An aspartate sits on a helix of a PqqD family peptide modification chaperone from Bacteroidales, and three side chains of a designed nanobody meet around it: a serine, a tyrosine and a tryptophan. The structures and binding effects described here are all computed, and it would take experiments to confirm them.

The target chaperone: MRLNSNLILRQVGGEYMIVNPFSETMDMAQVYSLNETAAWLWKQLENKEFTVDEAGALLCNEYEVNKDTARNDANELCRQWLETGLAIE

The starting nanobody: QVQLQESGGGLVQAGGSLRLSCAASGFTVSTAFVGWYRQAPGKEREFVAAISSGGGTYYADSVKGRFTISRDNAKNTVYLQMNSLKPEDTAVYYCAASLGWVQPNGRYWGQGTQVTVSS

Folding the sequences together gives this model.
Amino acid sequence: MRLNSNLILRQVGGEYMIVNPFSETMDMAQVYSLNETAAWLWKQLENKEFTVDEAGALLCNEYEVNKDTARNDANELCRQWLETGLAIE
Amino acid sequence: QVQLQESGGGLVQAGGSLRLSCAASGFTVSTAFVGWYRQAPGKEREFVAAISSGGGTYYADSVKGRFTISRDNAKNTVYLQMNSLKPEDTAVYYCAASLGWVQPNGRYWGQGTQVTVSS
């Protein structure tokens, strides 16, 4: 899977927001935010193809979270990103 | 309707400990990503620690080994145990919640609790 290349991550204060800089329609009113860990992972995965296993390994190595827990979190994160269009197959 | 209430801040000597509590209402903490952030005077707010819905615990490098995040689902509350406190840990500590790894609109924030570590 890969991140939607039409979307960019912007940090505004303490918020991490996903925006489409090329859209000015009312559909831009649907703005997504990421938590701190998801925002970090987004930056690592920009401009490349990745798997759930690769995303989980990144979380495990950066945050020293248990390997099985990191894989489960990455699976849930990737599922939510696919459902919202932040990631594409 | 979503509310987060921090408590447990105060004045403590360097090397001491505090436990912060974040009591949540309007959502279930076990289905959310709940975290702690801090802001010292004249600095940007920074990430401290978080617990995912799956129970994954995430820490900033500056607090690893000293701080422990946990949750009590029966009390709908998230805790931050802060040990070996340093003057550099002095800040207002905020609890924040995201409903998942991605959500519409911004995160939910508490009002903050002051932690002051004297040397």

Numbering runs sequentially along each chain, with no antibody scheme. The aspartate is target D73, and the nanobody's CDR3 loop stretches from there along a target strand to E15. Each step mutates the template, the best nanobody so far.

What does G56R/G100Y/P104I do? All three original residues make glancing contacts: G56 with target V65, T69 and D73, G100 with N35 and Q80, and P104 with Q30 through Y32. Predicted binding is sharply reduced, and no reliable bound structure emerges. Replacing two glycines and a proline may disturb the shapes of the loops.

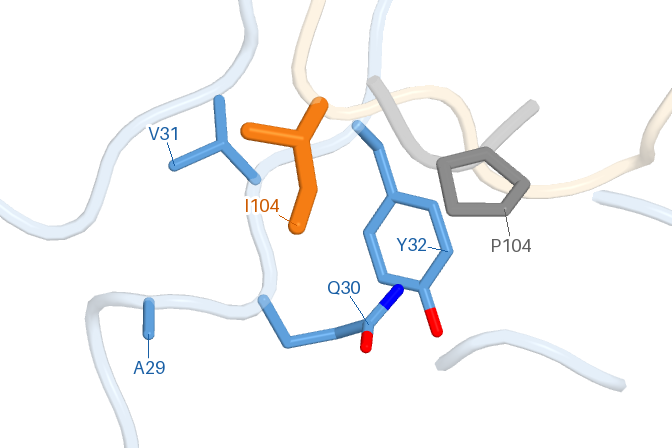
P104I overlaid on the template's pose near target Q30, V31 and Y32, with the old side chain gray, the new one orange and target residues blue. Only one of the repeated predictions is pictured each time, with dashes for its possible hydrogen bonds; the text counts only contacts that most of the models share.

How does G100K/R107N fare? G100 only brushes the target, while R107, also in CDR3, forms a salt bridge with target E15 and hydrogen bonds with G14 and E15. The pair is computed to be favorable and becomes the template. N107 keeps the hydrogen bonds without the salt bridge, and K100 stays peripheral. The gain may be indirect, since binder Y37 now reaches target G14 and E36, and binder W101 adds a backbone hydrogen bond to target N35.

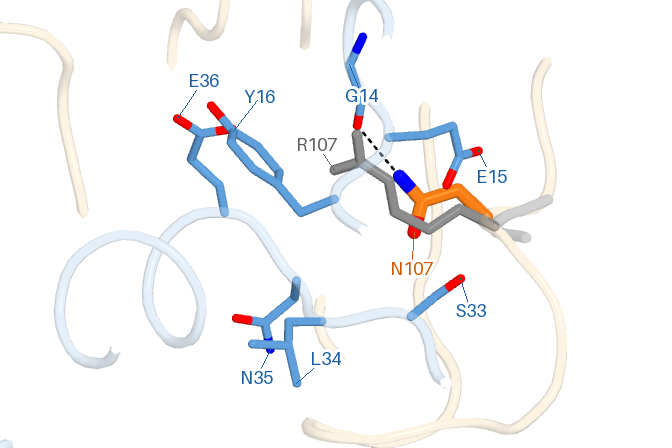
R107N beside target G14, E15 and N35.

What about G54L/Y58K in CDR2? G54 grazes target T69 and D73, while Y58 rests against T37, Y63 and V65 and hydrogen-bonds to D73. Predicted binding is greatly reduced, with no dependable placement. Lysine could pair with aspartate, but it probably cannot replace a ring lying against that largely nonpolar patch.

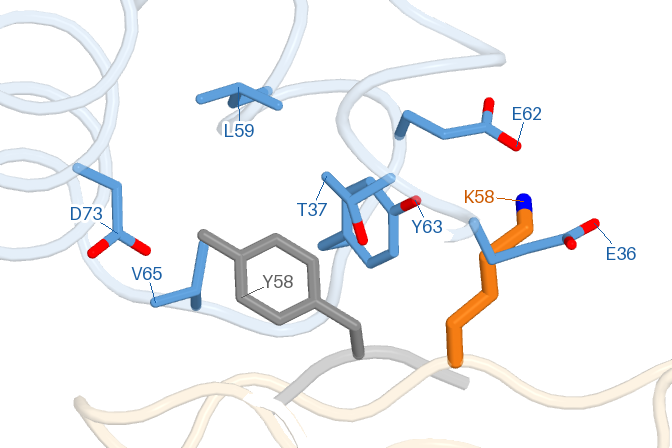
Y58K among target T37, Y63, V65 and D73.

What happens when rings replace rings, in Y58F/W101H? Y58 offers its hydroxyl to target D73, and W101 nestles among target N35, T37, A38, D73, E76, L77 and Q80. The change is computed to be strongly unfavorable, leaving the complex uncertain. The missing hydroxyl, the smaller and more polar histidine, or both could be responsible.

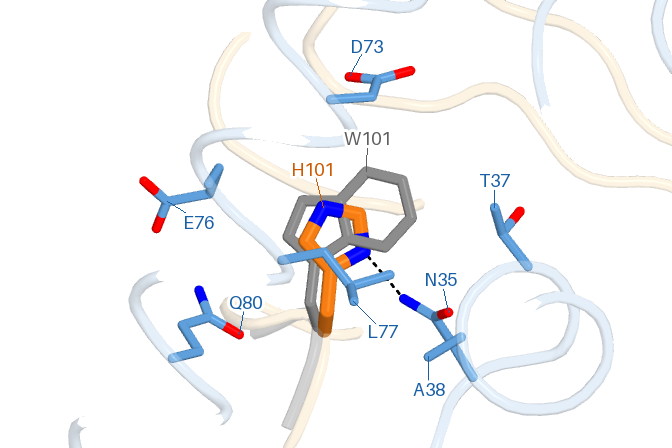
W101H among target N35, D73, L77 and Q80.

Where does F33Y/G106K/N107D lead? F33 in CDR1 lies against target N35 and T37, G106 skims E15 and S33, and N107 bonds to G14 and E15. Predicted binding is improved, and all three mutations carry forward. Y33 adds hydrogen bonds to target T37, and K106 settles against the acidic E15. These gains may outweigh D107, which loses the bond to G14 and puts a negative charge beside E15.

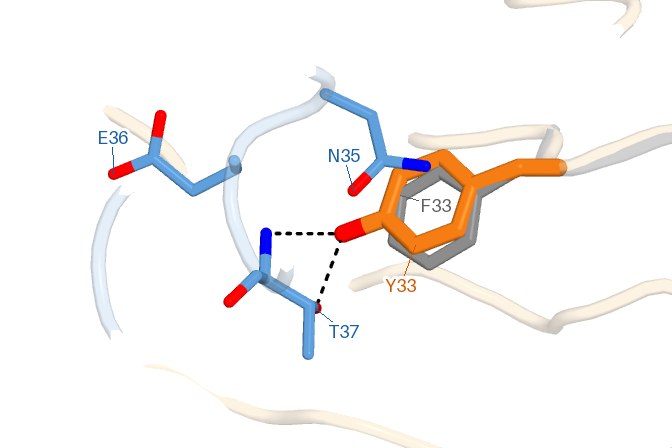
F33Y beside target N35, E36 and T37.

How does CDR2 respond to G56I/Y59F? G56 lightly touches target V65, T69 and D73, and Y59 just reaches target Y63. Predicted binding is reduced, so the template stays. I56 packs against all three of the glycine's neighbors, but binder Y58 loses its contact with V65, suggesting that the new bulk competes with existing packing.

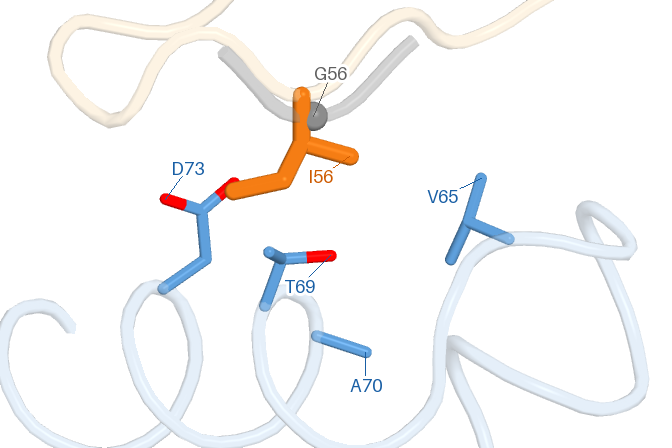
G56I near target V65, T69 and D73.

What comes of G54K/W101T/N105K? G54 sits near target D73, W101 covers the helical surface around L77, and the backbone of N105 bonds to target S33. The trio is computed to be highly unfavorable and yields no trustworthy pose. Threonine's inability to fill a tryptophan's space is a plausible cause, though either lysine may contribute.

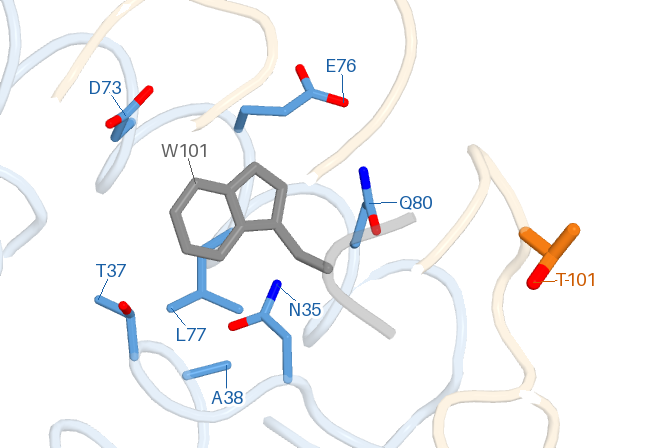
W101T overlaid on the template's pose, with target D73, E76, L77 and Q80.

And Y33N/D107R? Y33 hydrogen-bonds to target T37 and leans on N35, while D107 bonds to target E15 through its backbone despite their like charges. Predicted binding is improved, making this the template. N33 retains only a light touch on N35, but R107 restores the E15 salt bridge and the G14 hydrogen bond and also contacts N35. Binder N105 regains a backbone bond to target V31. Turning repulsion into attraction probably more than repays the lost tyrosine contacts.

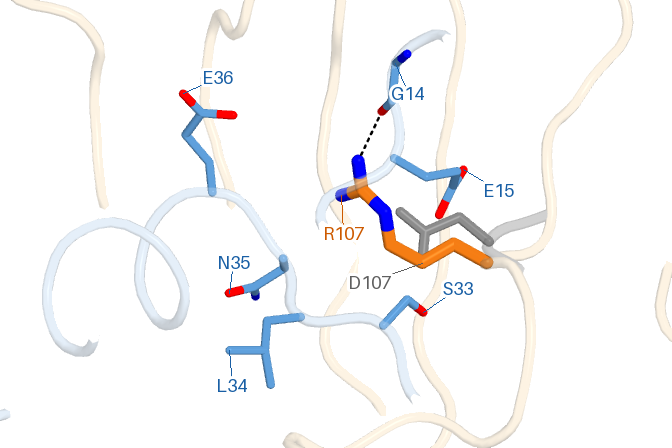
D107R beside target G14, E15 and N35.

What is the effect of G54N/Y58I? G54 borders target T69 and D73, and Y58 still bridges the Y63 patch and D73. Predicted binding is steeply reduced, and the nanobody cannot be placed with confidence. Isoleucine is hydrophobic, but it may lack the reach for this spot and has no hydroxyl for D73.

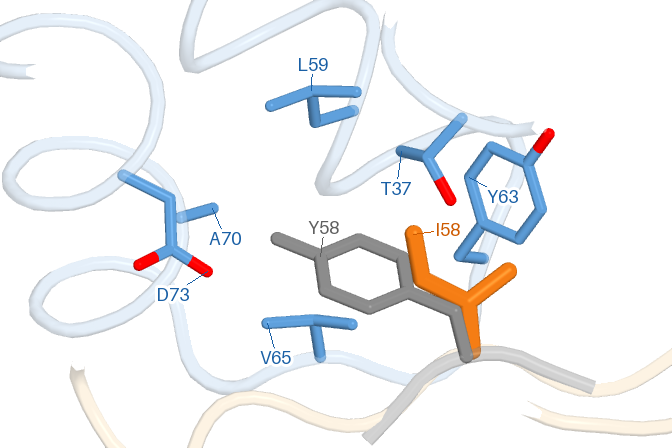
Y58I overlaid on the template's pose, with target T37, Y63, V65 and D73.

How does G54N/Y58V compare? It replaces the same lightly engaged glycine and well-packed tyrosine. Against the template, it too is computed to be very unfavorable, with no credible complex. Valine is shorter still, although the shared G54N means position 58 cannot take all the blame.

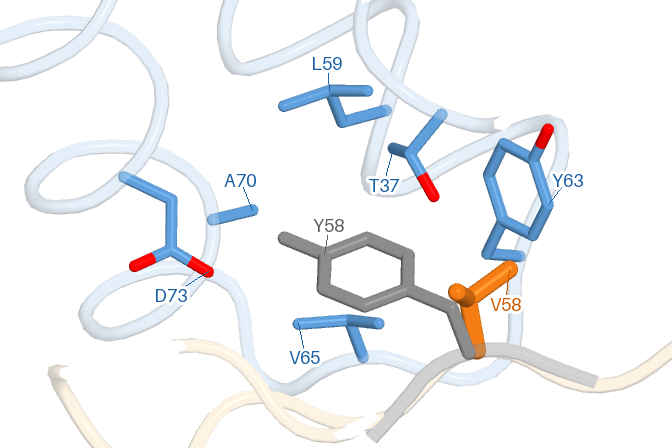
Y58V overlaid on the template's pose, with target Y63, V65 and D73.

What does Y58F/K100Y bring? Y58 supplies both packing and the bond to target D73, whereas K100 hardly meets target Q80. Predicted binding is greatly reduced, and the pose is unresolved. A second loss with phenylalanine suggests that the hydroxyl matters, but tyrosine at 100 was also part of the unfavorable first step.

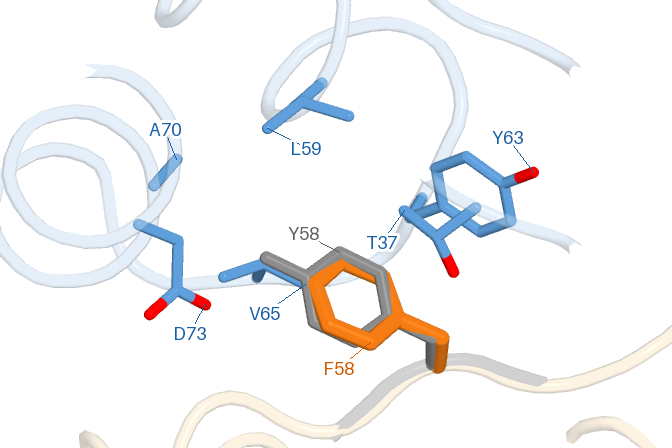
Y58F overlaid on the template's pose, with target T37, Y63 and D73.

What about two lightly engaged positions, in Y59I/P104M? Y59 brushes target Y63, and P104 skirts Q30, V31 and Y32. The pair is computed to be strongly unfavorable, without a reliable pose. Such sparse contacts do not explain the loss, so perhaps these residues support the nanobody's own shape.

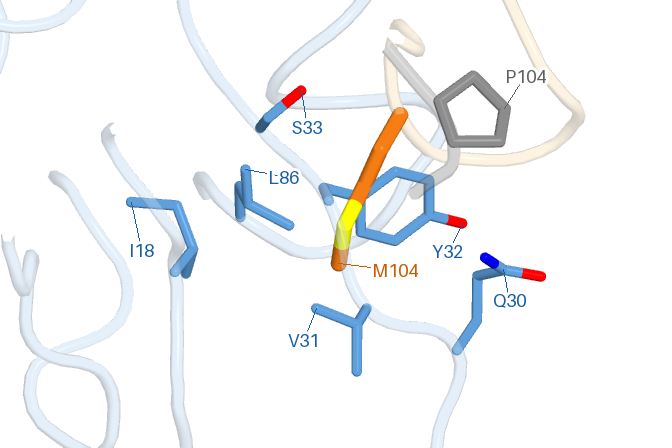
P104M overlaid on the template's pose, with target Q30, V31 and Y32.

How does N33T/Y58L turn out? N33 makes little contact beyond a touch on target N35, while Y58 engages T37, Y63, V65 and D73. Predicted binding is much reduced, and no convincing arrangement appears. Leucine offers neither a flat ring nor a hydrogen bond donor, which may be the problem.

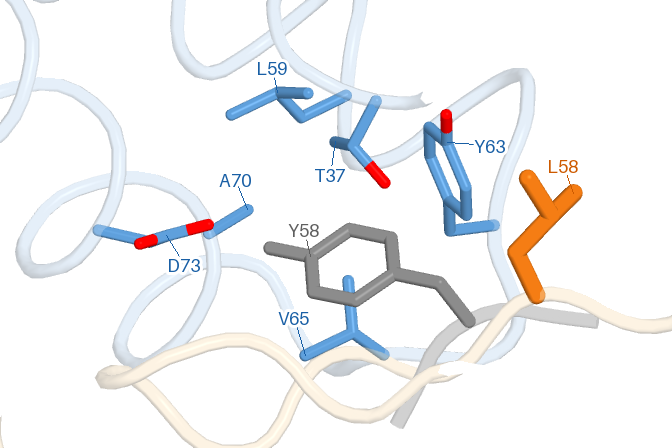
Y58L among target T37, Y63, V65 and D73.

What do two valines do, in G54V/K106V? G54 lies at the edge of target T69 and D73, and K106 rests on target E15. The change is computed to be highly unfavorable. The nanobody still docks, with V54 grazing target T69, N72 and D73 and V106 against E15, so the contacts explain little. Losing positive charge near E15, or glycine's backbone freedom, could account for it.

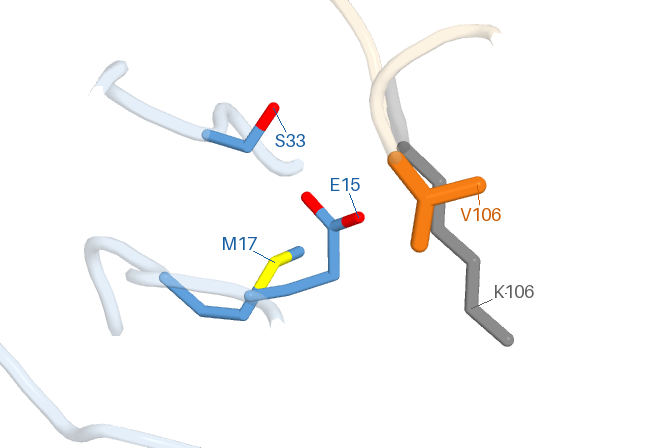
K106V near target E15, M17 and S33.

What follows from N105R/R107P? N105 uses its backbone to bond with target V31 and S33, and R107 holds G14, E15 and N35. Predicted binding is sharply reduced, with no dependable structure. Proline has neither a charge nor a backbone NH, so it likely undoes the interactions around E15, though R105 may also interfere.

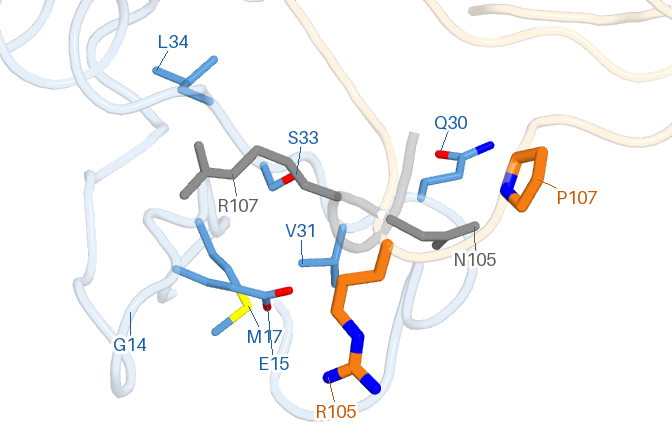
N105R/R107P with target G14, E15, V31 and S33.

How about exchanging small residues, in S53G/G54S/N105G? S53 has no lasting target contact, G54 is close to target D73, and N105 pairs with the target strand. Predicted binding is essentially unchanged, and the template is kept. S54 gains a hydrogen bond to D73, and G105 bonds to the backbones of target V31 and S33. That pairing apparently does not need the asparagine side chain.

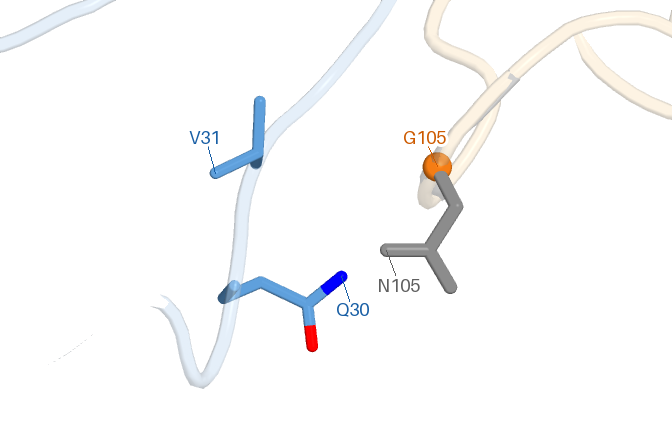
N105G beside target Q30 and V31.

What does S52E/S98G do? S52 in CDR2 hydrogen-bonds to target D73, and S98 in CDR3 grazes target N35. The pair is computed to be very unfavorable, leaving no reliable pose. The likeliest reason is that glutamate replaces a hydrogen bond donor with a negative charge next to the aspartate.

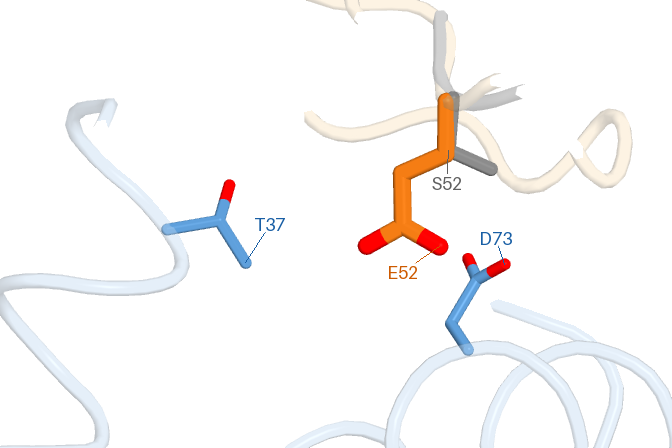
S52E overlaid on the template's pose, with target T37 and D73.

The best design overall is the template produced by Y33N/D107R. It differs from the start by F33N/G100K/G106K, with position 107 back at arginine, and its predicted binding is greatly improved, with a confidently modelled interface.

Its sequence: QVQLQESGGGLVQAGGSLRLSCAASGFTVSTANVGWYRQAPGKEREFVAAISSGGGTYYADSVKGRFTISRDNAKNTVYLQMNSLKPEDTAVYYCAASLKWVQPNKRYWGQGTQVTVSS

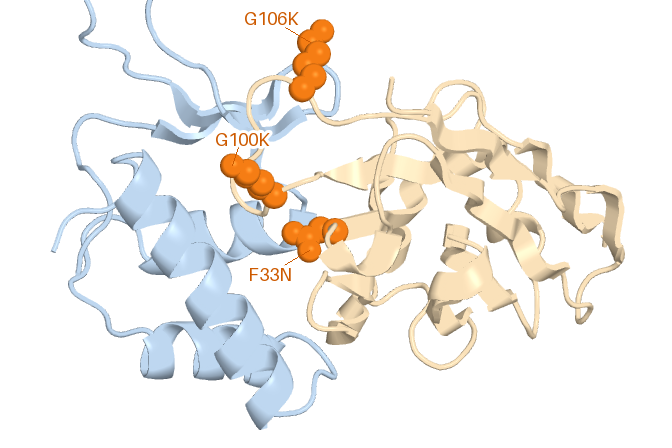
The final complex, with the target pale blue, the nanobody pale orange and side chains that differ from the start as orange spheres.

Because every mutation came with others, the lessons for single positions are inferences. On the helical side, the predictions favor a binder with serine at 52 and tyrosine at 58 donating hydrogen bonds to target D73, with the tyrosine ring against T37, Y63 and V65. They also favor a large aromatic, W101, against target L77 and Q80. Its hydrophobic neighbor V102, never varied, contacts target Y32, W81 and L86.

On the strand side, binder positions 103 and 105 pair through their backbones with target S33 and V31, while positive side chains at 106 and 107 appear to suit target E15. The predictions argue against acid at binder position 52, replacing Y58, shrinking W101, adding bulk at G54 or G56, and reshaping CDR3 by removing the proline at 104 or introducing one at 107.